# Designing a minibinder against a Bacteroidota helix-turn-helix protein

A surface that mixes hydrophobic patches with lysines and arginines poses a chemical problem: a binder has to cover the nonpolar parts without leaving nearby charges and backbone groups short of partners. The target here, a helix-turn-helix protein from Bacteroidota, presented such a surface to a helical binder of 79 residues. All structures and binding outcomes below came from computation, not measurement.

Target sequence: MENNHLNSPKVIVHKRQIKGTVFQVQMKRVFAAFYKQPKTMLMVSFETGILRANICRYVAEWEKENCIKVVRKGICLISKHRAGFYTTNPQLFPAIVKPSNTVKL

Starting binder: MSRRRASAEERRLARRFIARNYEQYGAMFAEYAPPDETAAVMRELRRLARSLRTIDEVLAWERRAHGMVEEFEDRYKDQ

The predicted pose of the binder on its target:
């Protein structure tokens, strides 16, 4: 239980930060929130209760893997500032098409 | 310097954001630090949060809280 042979004024707290399981649960919840419909990172933070800083980290990783994209810019209902609305639903990913054709109708 | 007034709705959202983030940061500090250091940091975060009214202010507070977590991670990973 107690093991006081460690230095008394310095308690060695090994890195037991949020365990990998907790991160995986959070990542699944955040991914699903962006899948449901396009949202800002702040909106997802409010919906899930997950720290915005963690969401930013997850989004950065998914951007490297092309698993998330911004589909539009708009006013975030929480901050009232313009922000990117992200999606993890590939059916909503914007097409990479250069508009050079004469559009007919 | 002029200060934007927050509506009642914005203040409510800000308080909800503070409460949820405060709880999570408390858990994160406790993972790294002894209880007395955790309590001291959490007391400071609570003190700083008492005057916040807008979402912009709360987001700045959240960035500061995250920076403090990173400082704790660095301090204790070398021990």
């Amino acid at each position: 239980m107690e093991n006081n042979h460690l230095n008394s004024p310095k308690v060695i707290v090994h890195k037991r930060q949020i365990k990998g399981t907790v991160f995986q649960v959070q990542m699944k919840r955040v991914f699903a929130a962006f899948y449901k419909q396009p949202k800002t990172m702040l909106m997802v933070s409010f919906e899930t209760g997950i720290l915005r800083a963690n969401i930013c980290r997850y989004v950065a990783e998914w951007e490297k893997e092309n698993c998330i994209k911004v589909v539009r810019k708009g006013i975030c209902l929480i901050s009232k500032h313009r922000a990117g609305f992200y999606t993890t639903n590939p059916q909503l990913f914007p097409a990479i098409v250069k508009p050079s054709n004469t559009v007919k109708l | 310097m002029s200060r934007r007034r927050a509506s009642a709705e914005e203040r409510r959202l800000a308080r909800r954001f503070i409460a949820r983030n405060y709880e999570q940061y408390g858990a994160m500090f406790a993972e790294y630090a002894p209880p007395d250091e955790t309590a001291a940091v959490m007391r400071e975060l609570r003190r700083l949060a008492r005057s916040l009214r807008t979402i912009d202010e709360v987001l700045a507070w959240e960035r500061r809280a995250h920076g403090m977590v990173e400082e704790f991670e660095d301090r204790y990973k070398d021990q």

In the starting model, binder helix 1 lay against target L42, F46 and the G49–L51 loop, while helix 3 reached target R52, A53, R57 and I78–H81. Substitutions always refer to the binder. Each variant was built on, and compared with, the best design at that point, called the baseline.

## Helices 1 and 3 around the target's loop

Q24H/E31W/E62F ranked far worse than the starting design. Binder Q24 had hydrogen-bonded to the backbone of target G49 and rested on L51, binder E62 had formed a salt bridge with target R52, and position 31 had no stable partner. The variant could not be placed reliably on the target. Exchanging two polar contacts for rings may have contributed, but no single substitution could be blamed.

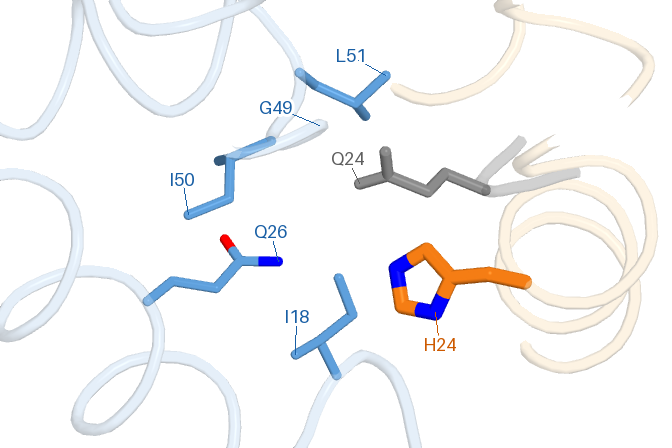
Q24H overlaid on the earlier pose near target Q26, G49 and L51, with the old side chain gray, the new one orange and target residues blue. These views use one predicted model apiece and draw its polar contacts as dashes; the text counts only contacts that most of the models share.

Q24K/A33F/E62Q was also strongly disfavored by the calculation. It altered the same two contacts and enlarged a loop residue that had not engaged the target. Lysine would add positive charge beside a basic surface, and glutamine cannot form a salt bridge with target R52. With no dependable pose, these remained conjectures, and the starting design stayed in place.

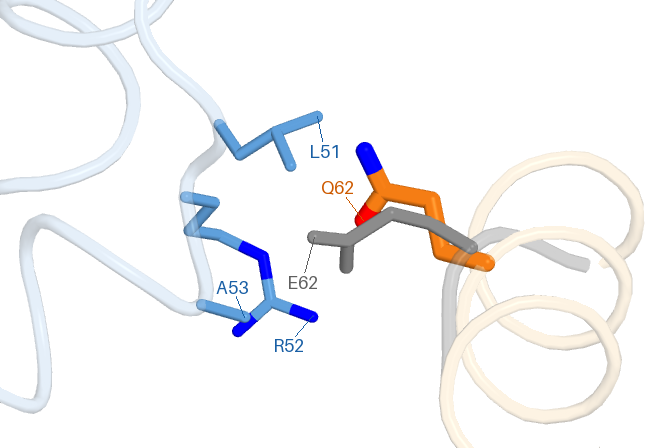
E62Q overlaid on the earlier pose beside target L51, R52 and A53.

With F17H/H66A, predicted binding was stronger, and this variant became the baseline. In helix 1, F17 had lain against target L42 and F46; the smaller, more polar histidine ring met S45 and F46. In helix 3, alanine gave up the contacts of H66 with target A53 and R57.

The binder also shifted. Its R20 and Q24 gained hydrogen bonds to the backbone of target T48 and L51, respectively, although R20 approached the like charge of target R29 and E62 lost its salt bridge. Better backbone pairing may have outweighed those costs.

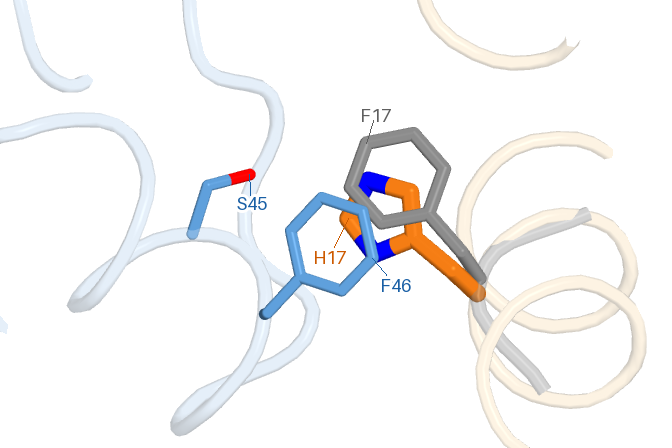
F17H beside target S45 and F46, with the old binder overlaid on the new pose.

Y32D/D56Y/E73W was predicted to be highly deleterious and was discarded. Binder Y32 had only grazed target R16, and binder D56 had only grazed target S79 and H81. Binder E73, however, had packed against target R16 and formed a salt bridge with it, which tryptophan cannot do. That loss was a plausible cause, though the variant yielded no trustworthy pose in which to check it.

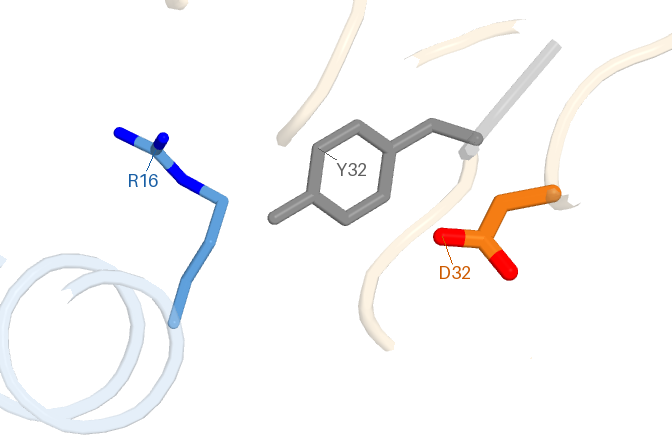
Y32D overlaid on the earlier pose near target R16.

## The middle and end of helix 1

E31F/E71R ranked better and was carried forward. Neither glutamate had held a steady target contact. The new F31, late in helix 1, lay against target K19, whose long hydrocarbon stem can support an aromatic ring; R71 in helix 3 remained unengaged.

The pose moved again: binder M28 reached target F23, the backbone of binder A30 hydrogen-bonded to target K15, and binder E73 paired with target R57. Binder L13 left target F46, and R20 drew away from target R29. The benefit probably reflected this broader seating of helix 1, though the two substitutions were not tested separately.

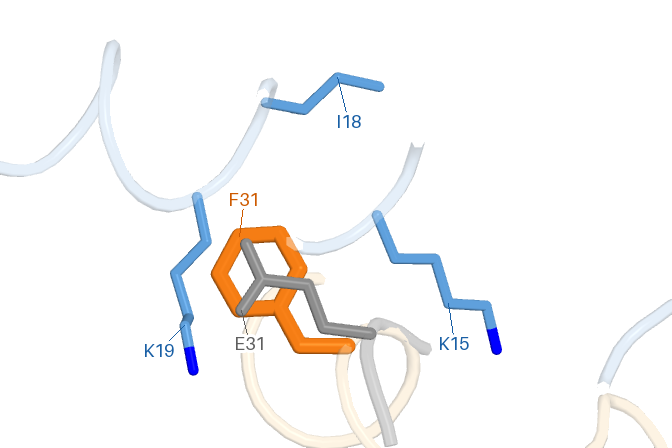
E31F near target K15, I18 and K19, with the old binder overlaid on the new pose.

The calculation also favored N21L/Y22L/M28Q/A30S, which became the next baseline. Binder Q28 kept methionine's contact with target F23 and added a hydrogen bond to N54, suiting a spot where an aromatic ring and an amide sit close together. L21 offered target L51 a nonpolar partner in place of asparagine. S30 retained the backbone bond to target K15, and position 22 stayed out of contact.

Elsewhere, binder F31 gained target F23, while binder Q24 lost its backbone bonds to the target's loop and its contact with I50. The gain belonged to the four substitutions as a set.

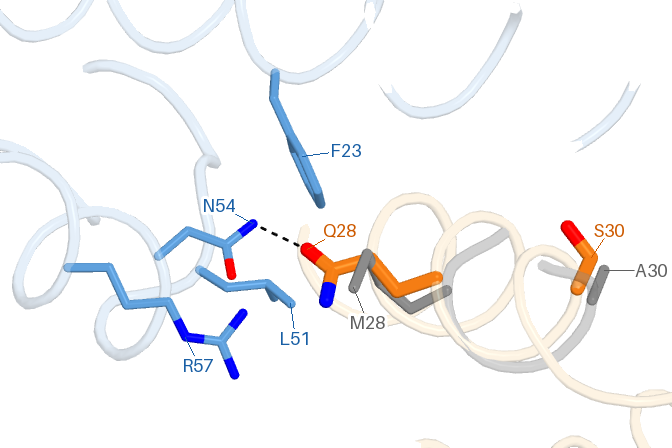
M28Q and A30S with target F23, L51, N54 and R57.

Predicted binding was much weaker for L21T/Q24M/F31L, so the baseline was kept. Binder T21 and M24 still touched target L51, but methionine could not make the hydrogen bond that Q24 now formed with target Q26. F31 had spread across target K19, V22 and F23, whereas leucine reached only I18 and K19. Binder S30 also lost its bond to target K15. Poorer coverage of this target helix and the lost polar contacts may both have mattered.

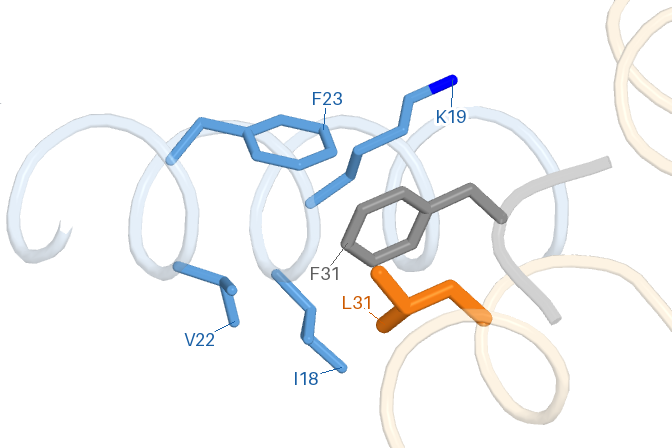
F31L against target I18, K19, V22 and F23.

H17V/Q28N ranked far worse and was dropped, with no reliable placement on the target. Valine removed the ring that had lain against target S45 and F46. Asparagine kept the amide of Q28 but shortened it by one carbon, perhaps too much to serve both target F23 and N54. Either change could have been responsible.

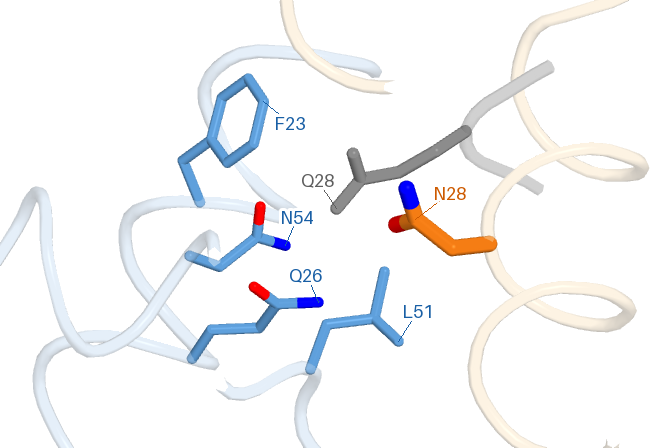
Q28N among target F23, Q26, L51 and N54.

Q28I alone was predicted to be very harmful and was not kept. Isoleucine lost both the packing on target F23 and the hydrogen bond to N54, and merely brushed L51. Binder F31 also slipped off target F23 and picked up K15. Binder Q24 regained its backbone bonds to target G49 and L51, but these did not compensate. Position 28 therefore seemed to need a long, unbranched side chain, which both glutamine and the earlier methionine had supplied.

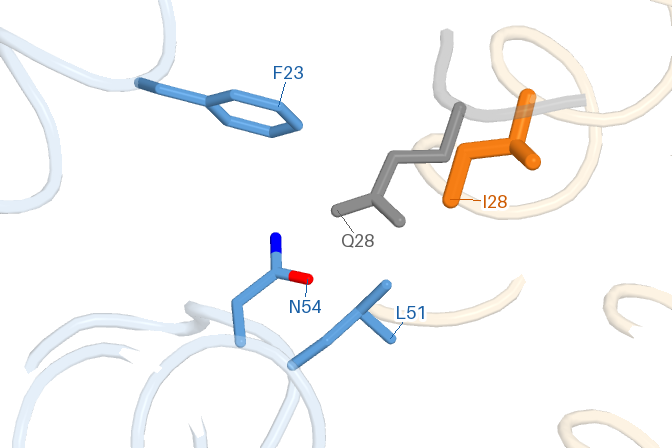
Q28I beside target F23, L51 and N54.

A27E/S51P was predicted to be neutral, leaving the baseline unchanged. Glutamate in helix 1 reached target V22, which alanine had not, while position 51 in binder helix 2 made no lasting contact before or after. The salt bridge from binder E73 to target R57 disappeared, possibly offsetting the added packing.

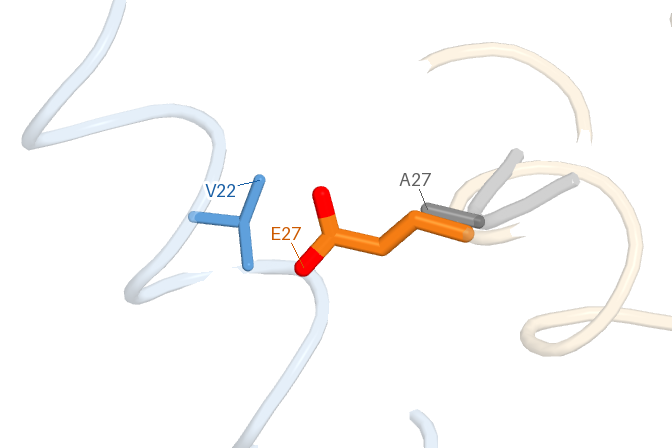
A27E next to target V22.

## The flanks of the helix 1 contact

H17M/Y32E was heavily disfavored and set aside. It removed a ring from each end of the contact: binder H17 had rested on target S45 and F46, and binder Y32 by now rested on target K19. Glutamate might in principle pair with that lysine, but no convincing pose emerged. Losing flat packing surfaces was one possible explanation, without showing which ring mattered more.

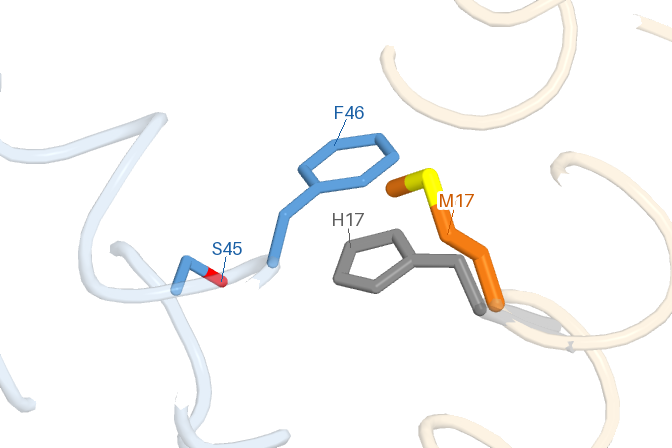
H17M overlaid on the earlier pose beside target S45 and F46.

For R20E/Q24E, predicted binding was weaker, and neither substitution was retained. Binder R20 was again close to target R29, so reversing its charge might have seemed attractive. Yet arginine had donated hydrogen bonds to the backbone of target F46 and T48, and glutamate kept only the packing on G49. Binder E24 preserved the contacts with target Q26 and L51, while binder Q28 lost target F23. The arginine's backbone bonds were probably worth more than relief of the repulsion.

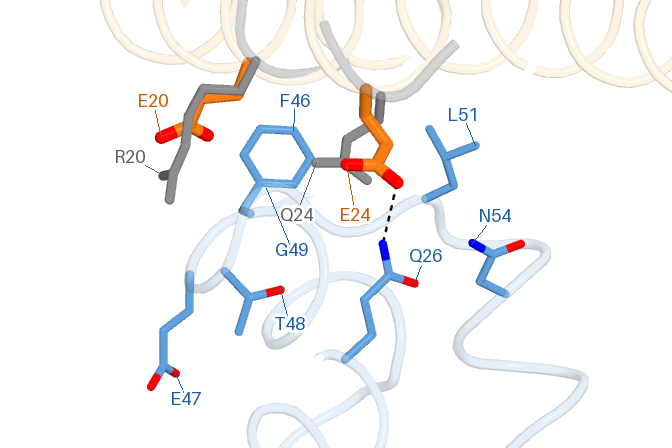
Q24E and R20E near target Q26, F46–G49, L51 and N54.

Q28M/L59F ranked far below the baseline, could not be positioned with confidence and was rejected. Methionine removed the amide that bonded to target N54, and phenylalanine enlarged the helix 3 residue resting on target L42. Earlier baselines had accommodated M28, so crowding at position 59 was a reasonable suspect, although the surrounding sequence had since changed.

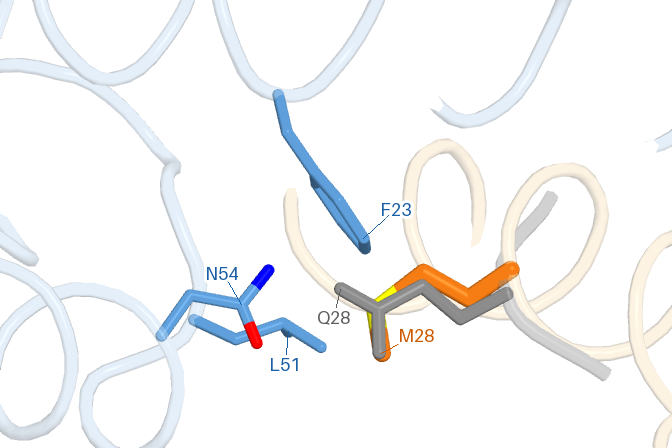
Q28M overlaid on the earlier pose near target F23, L51 and N54.

## The rim of the interface

A27E/T38V/E70K was predicted to be beneficial and became the baseline. Binder E27 again packed on target V22, presumably through its hydrocarbon stem, and this time the E73 salt bridge survived. Position 38 in helix 2 and position 70 in helix 3 had no steady target partner before or after. Because A27E had also appeared in a neutral variant, the contacts did not settle where the gain came from.

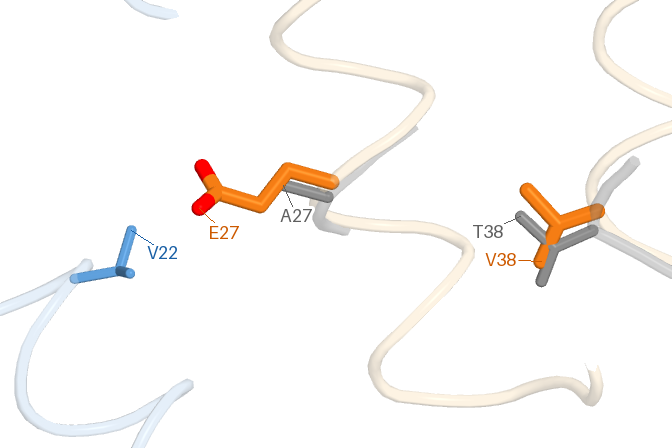
A27E and T38V, shown with target V22.

E9A made essentially no difference to predicted binding and was not adopted. Neither side chain at this early position in helix 1 engaged the target, consistent with the lack of effect.

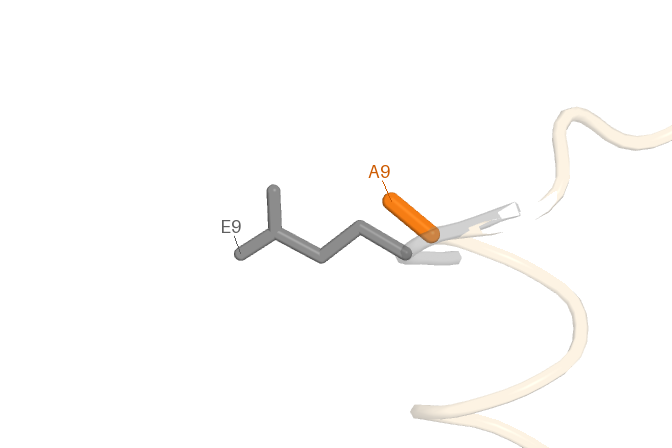
E9A, with no target residue close enough to be drawn.

E62D ranked better and was kept. In helix 3, E62 had been hydrogen-bonding to the backbone of target R52; the shorter aspartate made only marginal contact with that residue. The substitution alone accounted for the gain, but the contacts did not explain it. One possibility was that a shorter acid fitted more easily while keeping negative charge near the arginine.

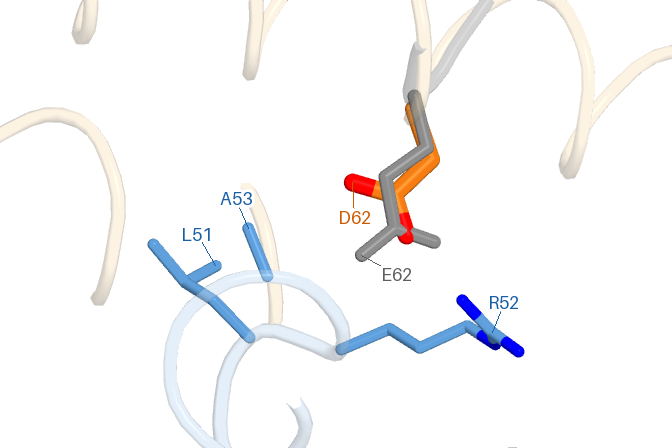
D62 and the glutamate it replaced, beside target L51, R52 and A53.

## The overall interface

The E62D variant was the best design overall, ranking far better than the start, with a confidently modelled interface. It carried F17H/N21L/Y22L/A27E/M28Q/A30S/E31F/T38V/E62D/H66A/E70K/E71R.

Final binder: MSRRRASAEERRLARRHIARLLEQYGEQFSFYAPPDEVAAVMRELRRLARSLRTIDEVLAWDRRAAGMVKRFEDRYKDQ

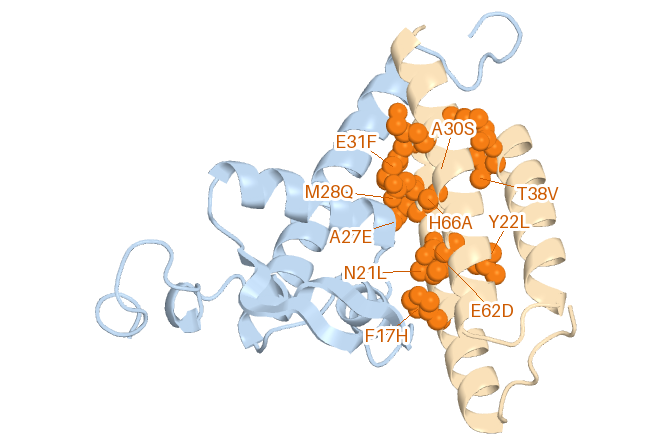
The final complex, with the target pale blue, the binder pale orange and the side chains that differ from the start shown as orange spheres.

## What this target wants from a binder

The predictions favored a long helix 1 contact running from target F46, across the L51 loop, to the K15–F23 helix. The clearest evidence concerned binder position 28, where glutamine packed on target F23 and L51 and bonded to N54. The favored designs also had a ring at 17 against target S45 and F46, arginine at 20 donating to the target's F46–T48 backbone, and glutamine at 24 bonding to target Q26. Binder L21 and Y25 covered target L51.

Further along, binder F31 spanned target I18, K19, V22 and F23, flanked by E27 on target V22 and Y32 on target K19. The backbone of binder residues 30 and 33 bonded to target K15. Helix 3 supplied aliphatic packing, with I55 on target F46 and I78 and L59 on target L42 and S79. Its E73 and Y76 paired with target R57 and R16, respectively, and aspartate was preferred to glutamate at 62.

The calculation argued most directly against isoleucine at 28. It also disfavored variants that removed the rings at 17, 31 or 32, replaced Q24, reversed the charge at 20, neutralized 62, or put aromatic bulk at 59 or 73, although those changes were always tested alongside others.